# Binder substitutions against ribosomal-protein-alanine acetyltransferase

The binder covers a patch of helices and loops on ribosomal-protein-alanine acetyltransferase from Actinomycetota, where a largely nonpolar surface is bordered by charged side chains.

Target sequence: MPTPASLSTDKTVGVLLAPGCEEVEALAVVDALFRAGIHADLIAVFEDLRVVSSHGVSITCDLLLAQADLASYELLFLPGGMPGTMNLAANEQVCREIDRRAKAGLDLAAICAAPSILASRGHLRGRRATANPGFMEAIAEGGAHALEERVVIDGPFLTSRGAGTAFELGFAIVERFLGEKAAGAVREALVY

Starting minibinder: DLEEAAERIKAAFKIMEAAVEMFYDDGGDDDDEGREEKEKQFEKAMKKMLKNALAEFLEALKQ

A model of the two together, with the target as the first chain:
């Protein structure tokens, strides 16, 4: 990802991309962040910088997971997609960082199927959250208070539902980092 | 806690059911080469999730 011409903050976002990710969910969030002057890294979870999405889109990432310091990011973002979500859930390094952040109250965003990763690891117990309609029962079984709102924020967890809500998740992250005025400006720039 | 470990196994099965439905219901992935690799990755990831949940439950039984 190119760095924005003028950074609005030193806070950065790590976006975890595995084969079979949902490309619209990943890139809509990144687009909103870029327009806000927030730097984001695309992190390839496997050993190839090139990630092929669930719809066959080839994305060249910025660095490999093996090269990444996941703890350095203010927020980690888990895009959905299948098998992308399962590839994230199966990665030991990813899951260790998810657990560390959840215990420390550090920001995690997840969309579509990916909130189920948080739920399966016990992190959404007693939390308000959302997911893709097909995963609402799964997060509820994991102890979440599942809500059909397009973006749900509860403590360090930001969850959303799918490709159609991805920009709104991006706006929520912008608002969290830079405030409502910045999020509004990004929305206008995107003609949202 | 054995009760928490049992809950996580139930959650893991619910997640796998939803994941299978989403993966096979995505409709019209015509790239046979890409599809076979995605299926292998999907199966491997599901096996790992289930193995992890079971290992946690078995560890709780030892306590």

The binder has two helices and 63 residues, so any higher residue number belongs to the target. Lower numbers are the binder's unless marked otherwise. All structures and changes in binding described here are computed, and none has been measured. Each variant is made from and compared with the incumbent, the best design so far.

1. What does K48->R do in helix 2? It is predicted to be deleterious. Lysine rests against target A90 and hydrogen-bonds to its backbone, whereas arginine keeps the contact without the bond. A11 also loses E141, and F42 loses M86. Since the charge is unchanged, the cost probably lies in geometry.

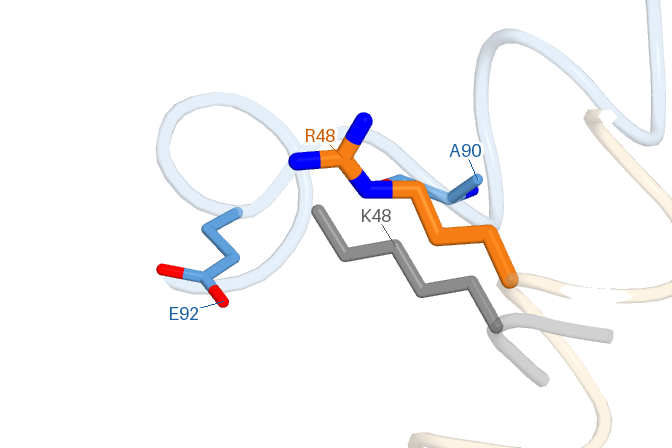
K48->R beside target A90 and E92, with the old side chain gray, the new one orange and target residues blue. Dashes in these pictures mark polar contacts in a single prediction; the description keeps to bonds found in a majority of the models.

2. How does E7->Q + F42->K + A45->S fare? Predicted affinity falls sharply, and the binder cannot be placed reliably. In the incumbent, E7 forms a salt bridge with R125, F42 covers M82, P83 and M86, and A45 meets M86. Putting polar groups on that nonpolar patch is a plausible cause, though no substitution is isolated.

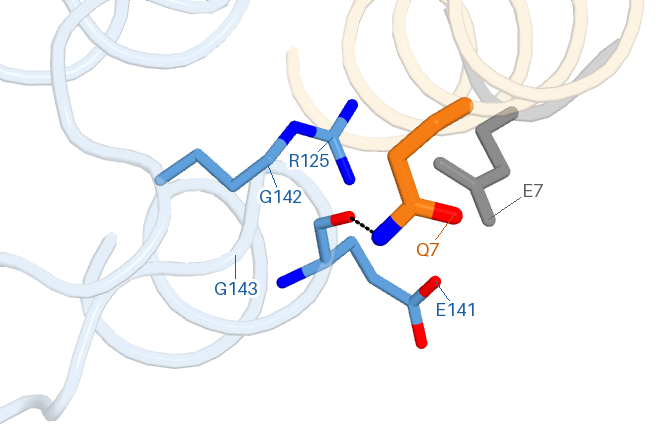
E7->Q near target R125, E141 and G142.

3. What follows from A19->W + K48->G + M49->Y? The variant comes out far behind in the prediction, with no dependable binding geometry. A19 originally sits against M82 and M86, K48 against A90, and M49 against M86. Tryptophan may crowd the interface and glycine may loosen helix 2, but their effects cannot be separated from the tyrosine's.

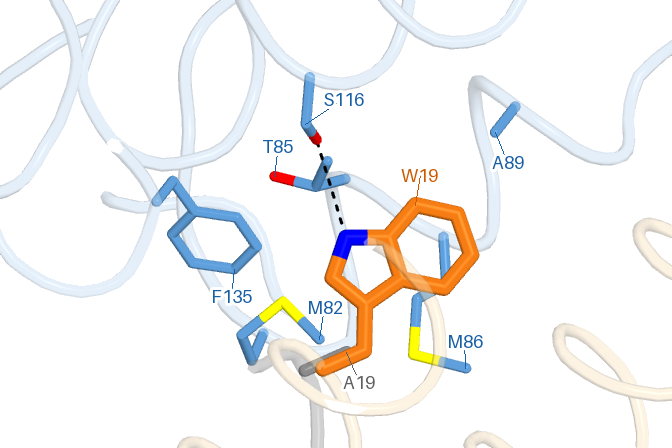
A19->W among target M82, T85, M86 and F135.

4. What about A19->M alone? It is predicted to be strongly deleterious, leaving the binder's placement uncertain. Methionine is nonpolar, like the target's M82 and M86, so the likely problem is size: alanine's methyl group may be all that fits comfortably against them.

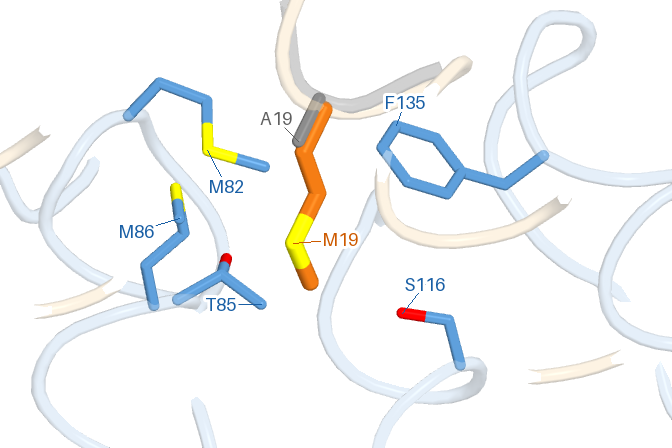
A19->M among target M82, M86, S116 and F135.

5. Where does F23->I leave the design? It comes out behind in the prediction. Phenylalanine spans M82 and P83 in a target loop, while isoleucine reaches only M82. A new contact between M46 and target M86 does not compensate, suggesting that a broad ring suits this loop better than a branched chain.

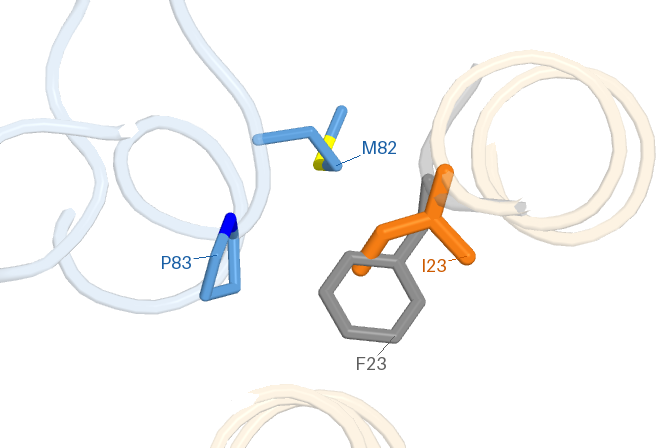
F23->I beside target M82 and P83.

6. What is the effect of M49->F? Predicted affinity rises sharply, and this variant becomes the incumbent. Methionine touches only M86, whereas phenylalanine extends from helix 2 to A89 and S120 as well. The rigid ring probably fills the space between these target helices more completely. Elsewhere, A45 gains N87 and E7 settles against R125, although R8 now lies near the similarly charged R121.

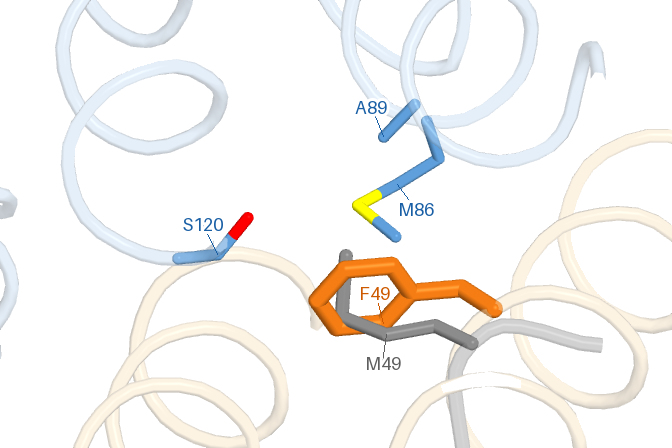
M49->F beside target M86, A89 and S120.

7. How does R8->H + K38->M + F42->E compare? It is predicted to be strongly deleterious, and no trustworthy complex emerges. The incumbent's R8 and K38 hydrogen-bond to the backbones of target S120 and target S54, respectively. Those bonds are put at risk, and a charge again replaces the ring covering M82, P83 and M86. Either change could contribute.

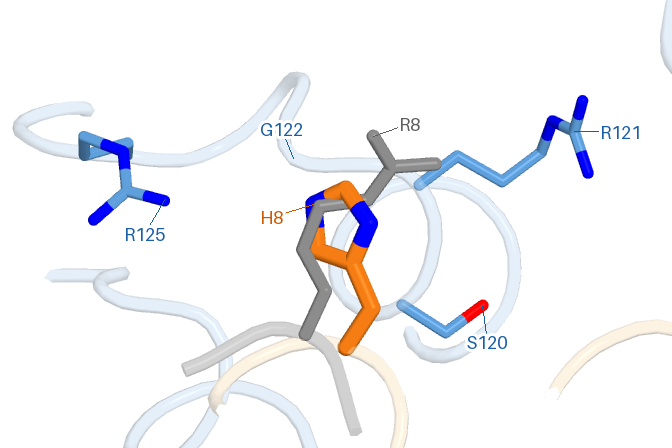
R8->H near target S120, R121, G122 and R125.

8. What happens with R8->N + I15->V + N52->L? The variant comes out ahead in the prediction, and all three substitutions are carried forward. N8 trades arginine's backbone bond to S120 for a hydrogen bond to R125, and removes a positive charge near R121. V15 keeps S116 but gives up S120, which A11 now meets. L52 lies against A90 and E92, which asparagine only grazes. Reduced repulsion and added packing may both help, but their shares are unknown.

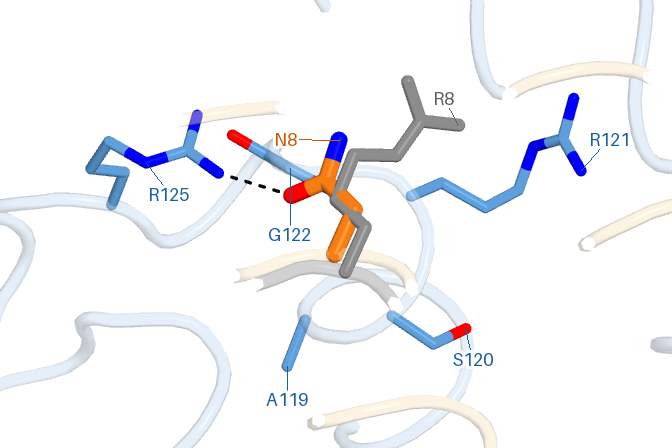
R8->N near target S120, R121 and R125.

9. What does A18->L change in helix 1? It is predicted to be neutral, so the incumbent stays. Leucine retains alanine's contact with F135 and adds A138, while F49 gains A90. There appears to be room here, but filling it brings no clear reward.

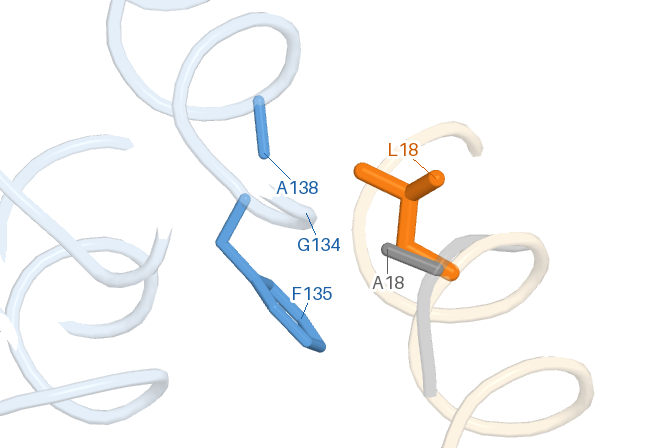
A18->L beside target G134, F135 and A138.

10. How does A11->L + A19->M + A55->K perform? Predicted affinity falls. L11 adds A119 and G142, M19 spreads beyond M82 to T85, M86 and F135, and K55 forms a new salt bridge with E92. However, E4 loses its backbone hydrogen bond to R125, and E7 its salt bridge there. The added bulk may shift helix 1 away from these polar partners.

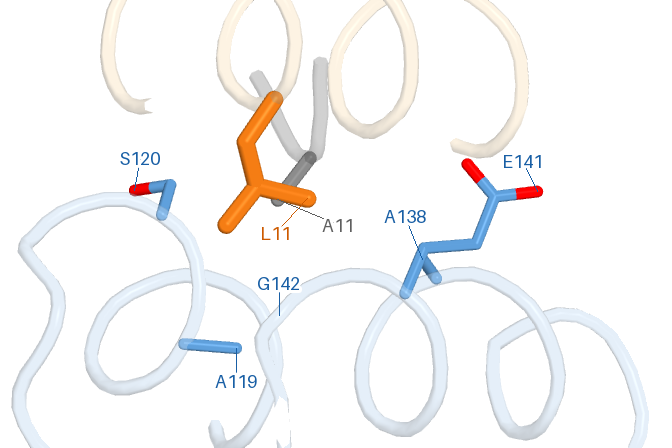
A11->L among target A119, S120, E141 and G142.

11. What comes of A18->L + A19->M + F42->M? This combination comes out far behind in the prediction. L18 adds A138 and M19 again reaches T85, M86 and F135, but position 42 trades M82 and P83 for M86. Because A18->L alone is neutral, crowding at 19 and the missing ring at 42 are the likelier causes.

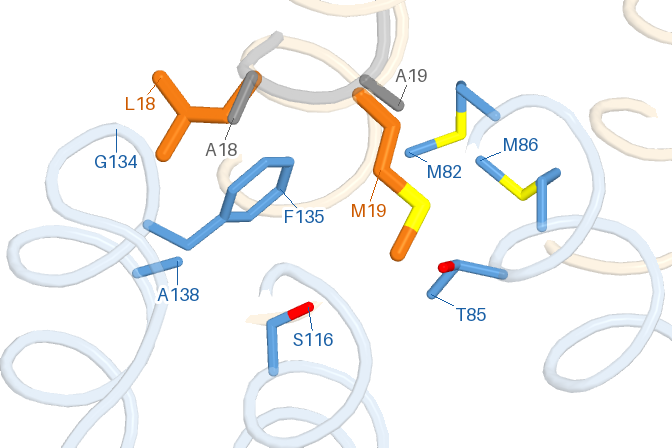
A19->M and A18->L near target M82, M86, F135 and A138.

12. Does M46->V alter the picture? Predicted affinity is essentially unchanged, and the substitution is not kept. Both side chains touch M86 from helix 2, and F49 gains A90. A smaller nonpolar residue seems to serve about as well here.

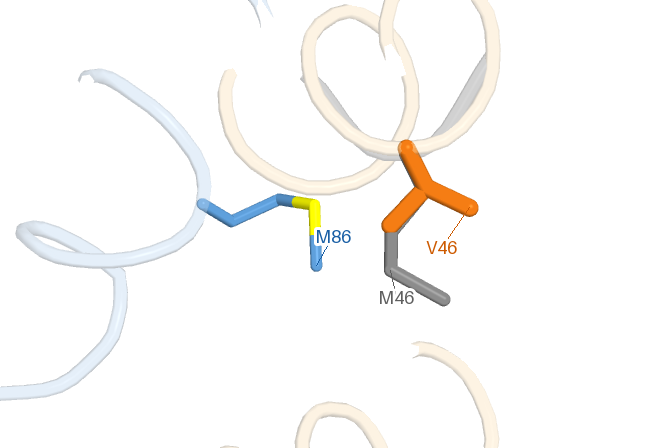
M46->V beside target M86.

13. What results from A19->M + F23->L + K48->R? Predicted affinity falls steeply. M19 makes its wider set of contacts, L23 loses the ring's contact with P83, and A11 loses S120. R48 gains a hydrogen bond to the backbone of A90, but this apparently cannot offset the changes around M82.

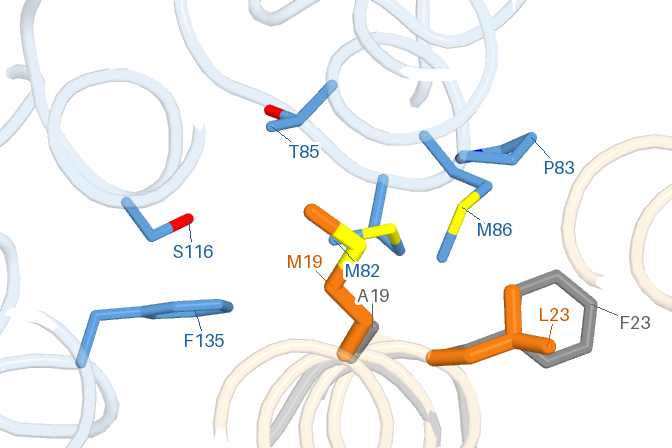
A19->M and F23->L near target M82, P83, M86 and F135.

14. Where does A11->L + A18->L + G34->F land? It comes out about level in the prediction and is not carried forward. L11 adds A119 and A138, L18 also reaches A138, and F34, in the binder's loop, newly meets target S54, H55 and G56. Meanwhile, K10 loses its salt bridge with E141, so gains and losses may cancel.

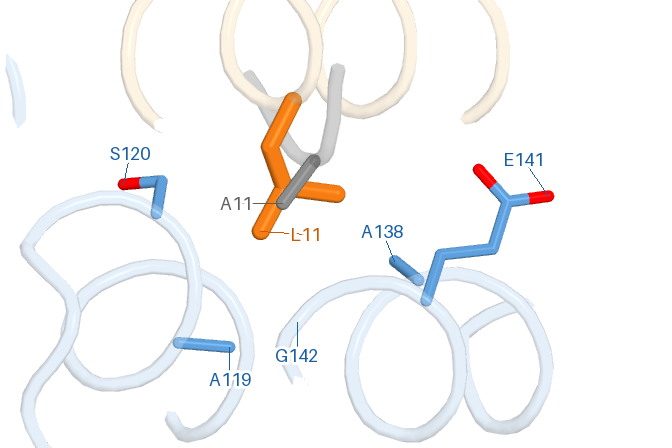
A11->L among target A119, S120, A138 and E141.

15. What does E7->K + N8->S + A18->I do? It is predicted to be strongly deleterious. S8 preserves the hydrogen bond to R125 and I18 still meets F135, but K7 loses the salt bridge with R125 and only brushes E141 and G142. Farther away, F23 and F42 lose M82. The charge reversal is a reasonable suspect, though it is not tested alone.

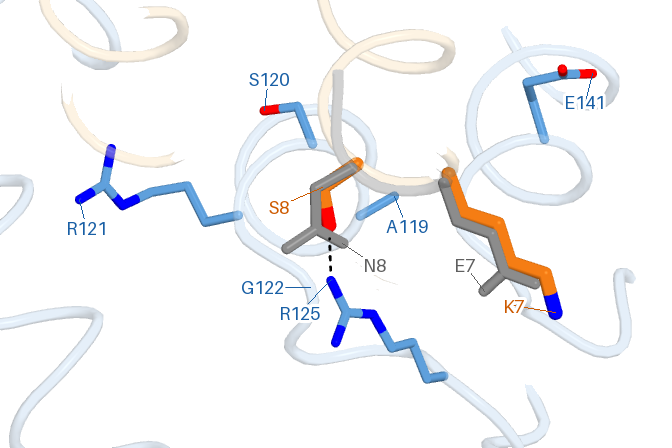
N8->S and E7->K near target R121, R125 and E141.

16. How does K10->R + A11->T + A12->G turn out? It is predicted to be neutral, leaving the incumbent in place. R10 retains the salt bridge with E141, and position 12 remains at the fringe of S120. T11 adds hydrogen bonds to the backbones of E141 and G142, perhaps offset by the loss of E4's salt bridge with R125 or by glycine's flexibility.

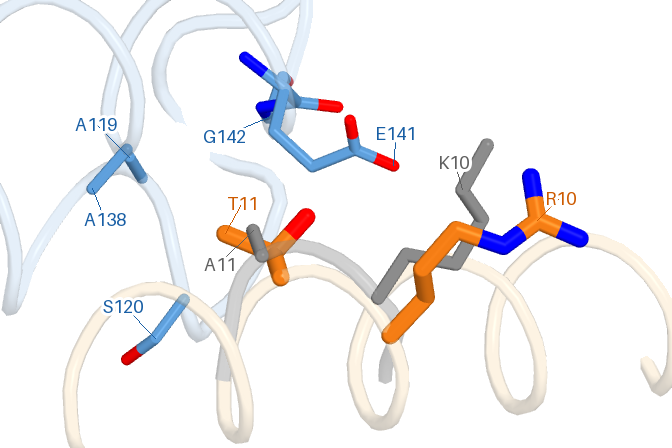
A11->T and K10->R near target S120, E141 and G142.

17. What is the outcome of E7->M + A45->H + F49->L? The variant comes out far behind in the prediction, and its position on the target is unresolved. Methionine cannot replace E7's salt bridge with R125, histidine may crowd M86 where A45 fits, and leucine lacks the ring that covers M86 and A89. Any of these could matter.

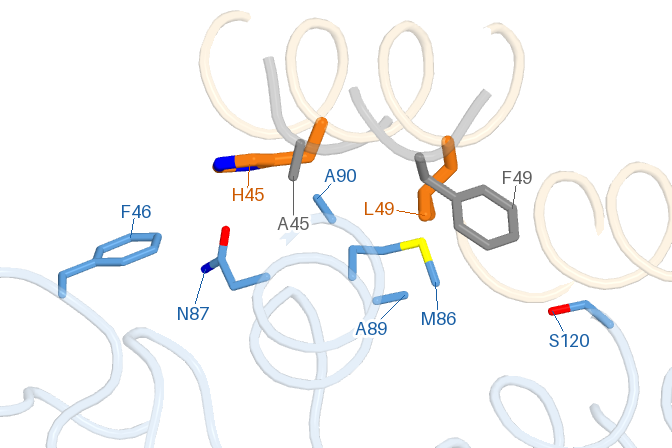
A45->H and F49->L near target M86, N87, A89 and S120.

The best design overall is variant 8, which carries R8->N + I15->V + M49->F + N52->L. It comes out far ahead of the start in the prediction, and its interface is modelled with confidence.

Final sequence: DLEEAAENIKAAFKVMEAAVEMFYDDGGDDDDEGREEKEKQFEKAMKKFLKLALAEFLEALKQ

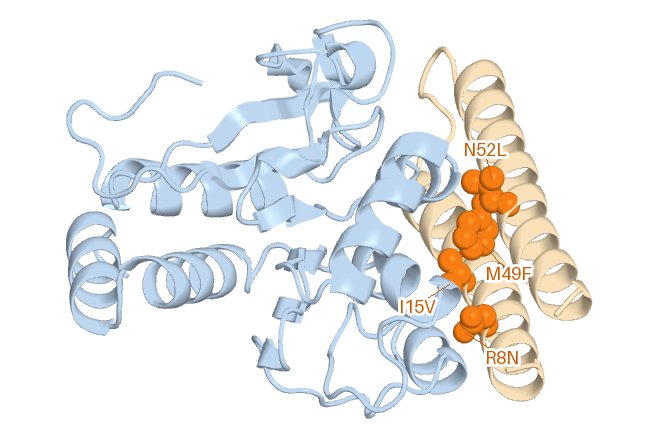
The final complex, with the target pale blue, the binder pale orange and the side chains that differ from the start as orange spheres.

The predictions favor a nonpolar core with aromatic rings at binder positions 23 and 42, over target M82 and P83, and at 49, over M86 and A89. Phenylalanine at 49 is the clearest individual gain. Position 19 is best left as alanine, while M22 covers M82, N132 and F135, and lysine is preferred to arginine at 48. At the rim, the favored arrangement has acidic E7 and hydrogen-bonding N8 facing R125, with basic residues at 10 and 14 facing E141 and E137. N8, V15 and L52 are supported only as a group, and positions 11, 18 and 46 tolerate some variation.

The predictions disfavor bulk at 19, loss of the aromatic rings, and combinations that put a charge at 42 or remove the acid at 7. Additional contacts alone do not reliably raise predicted affinity.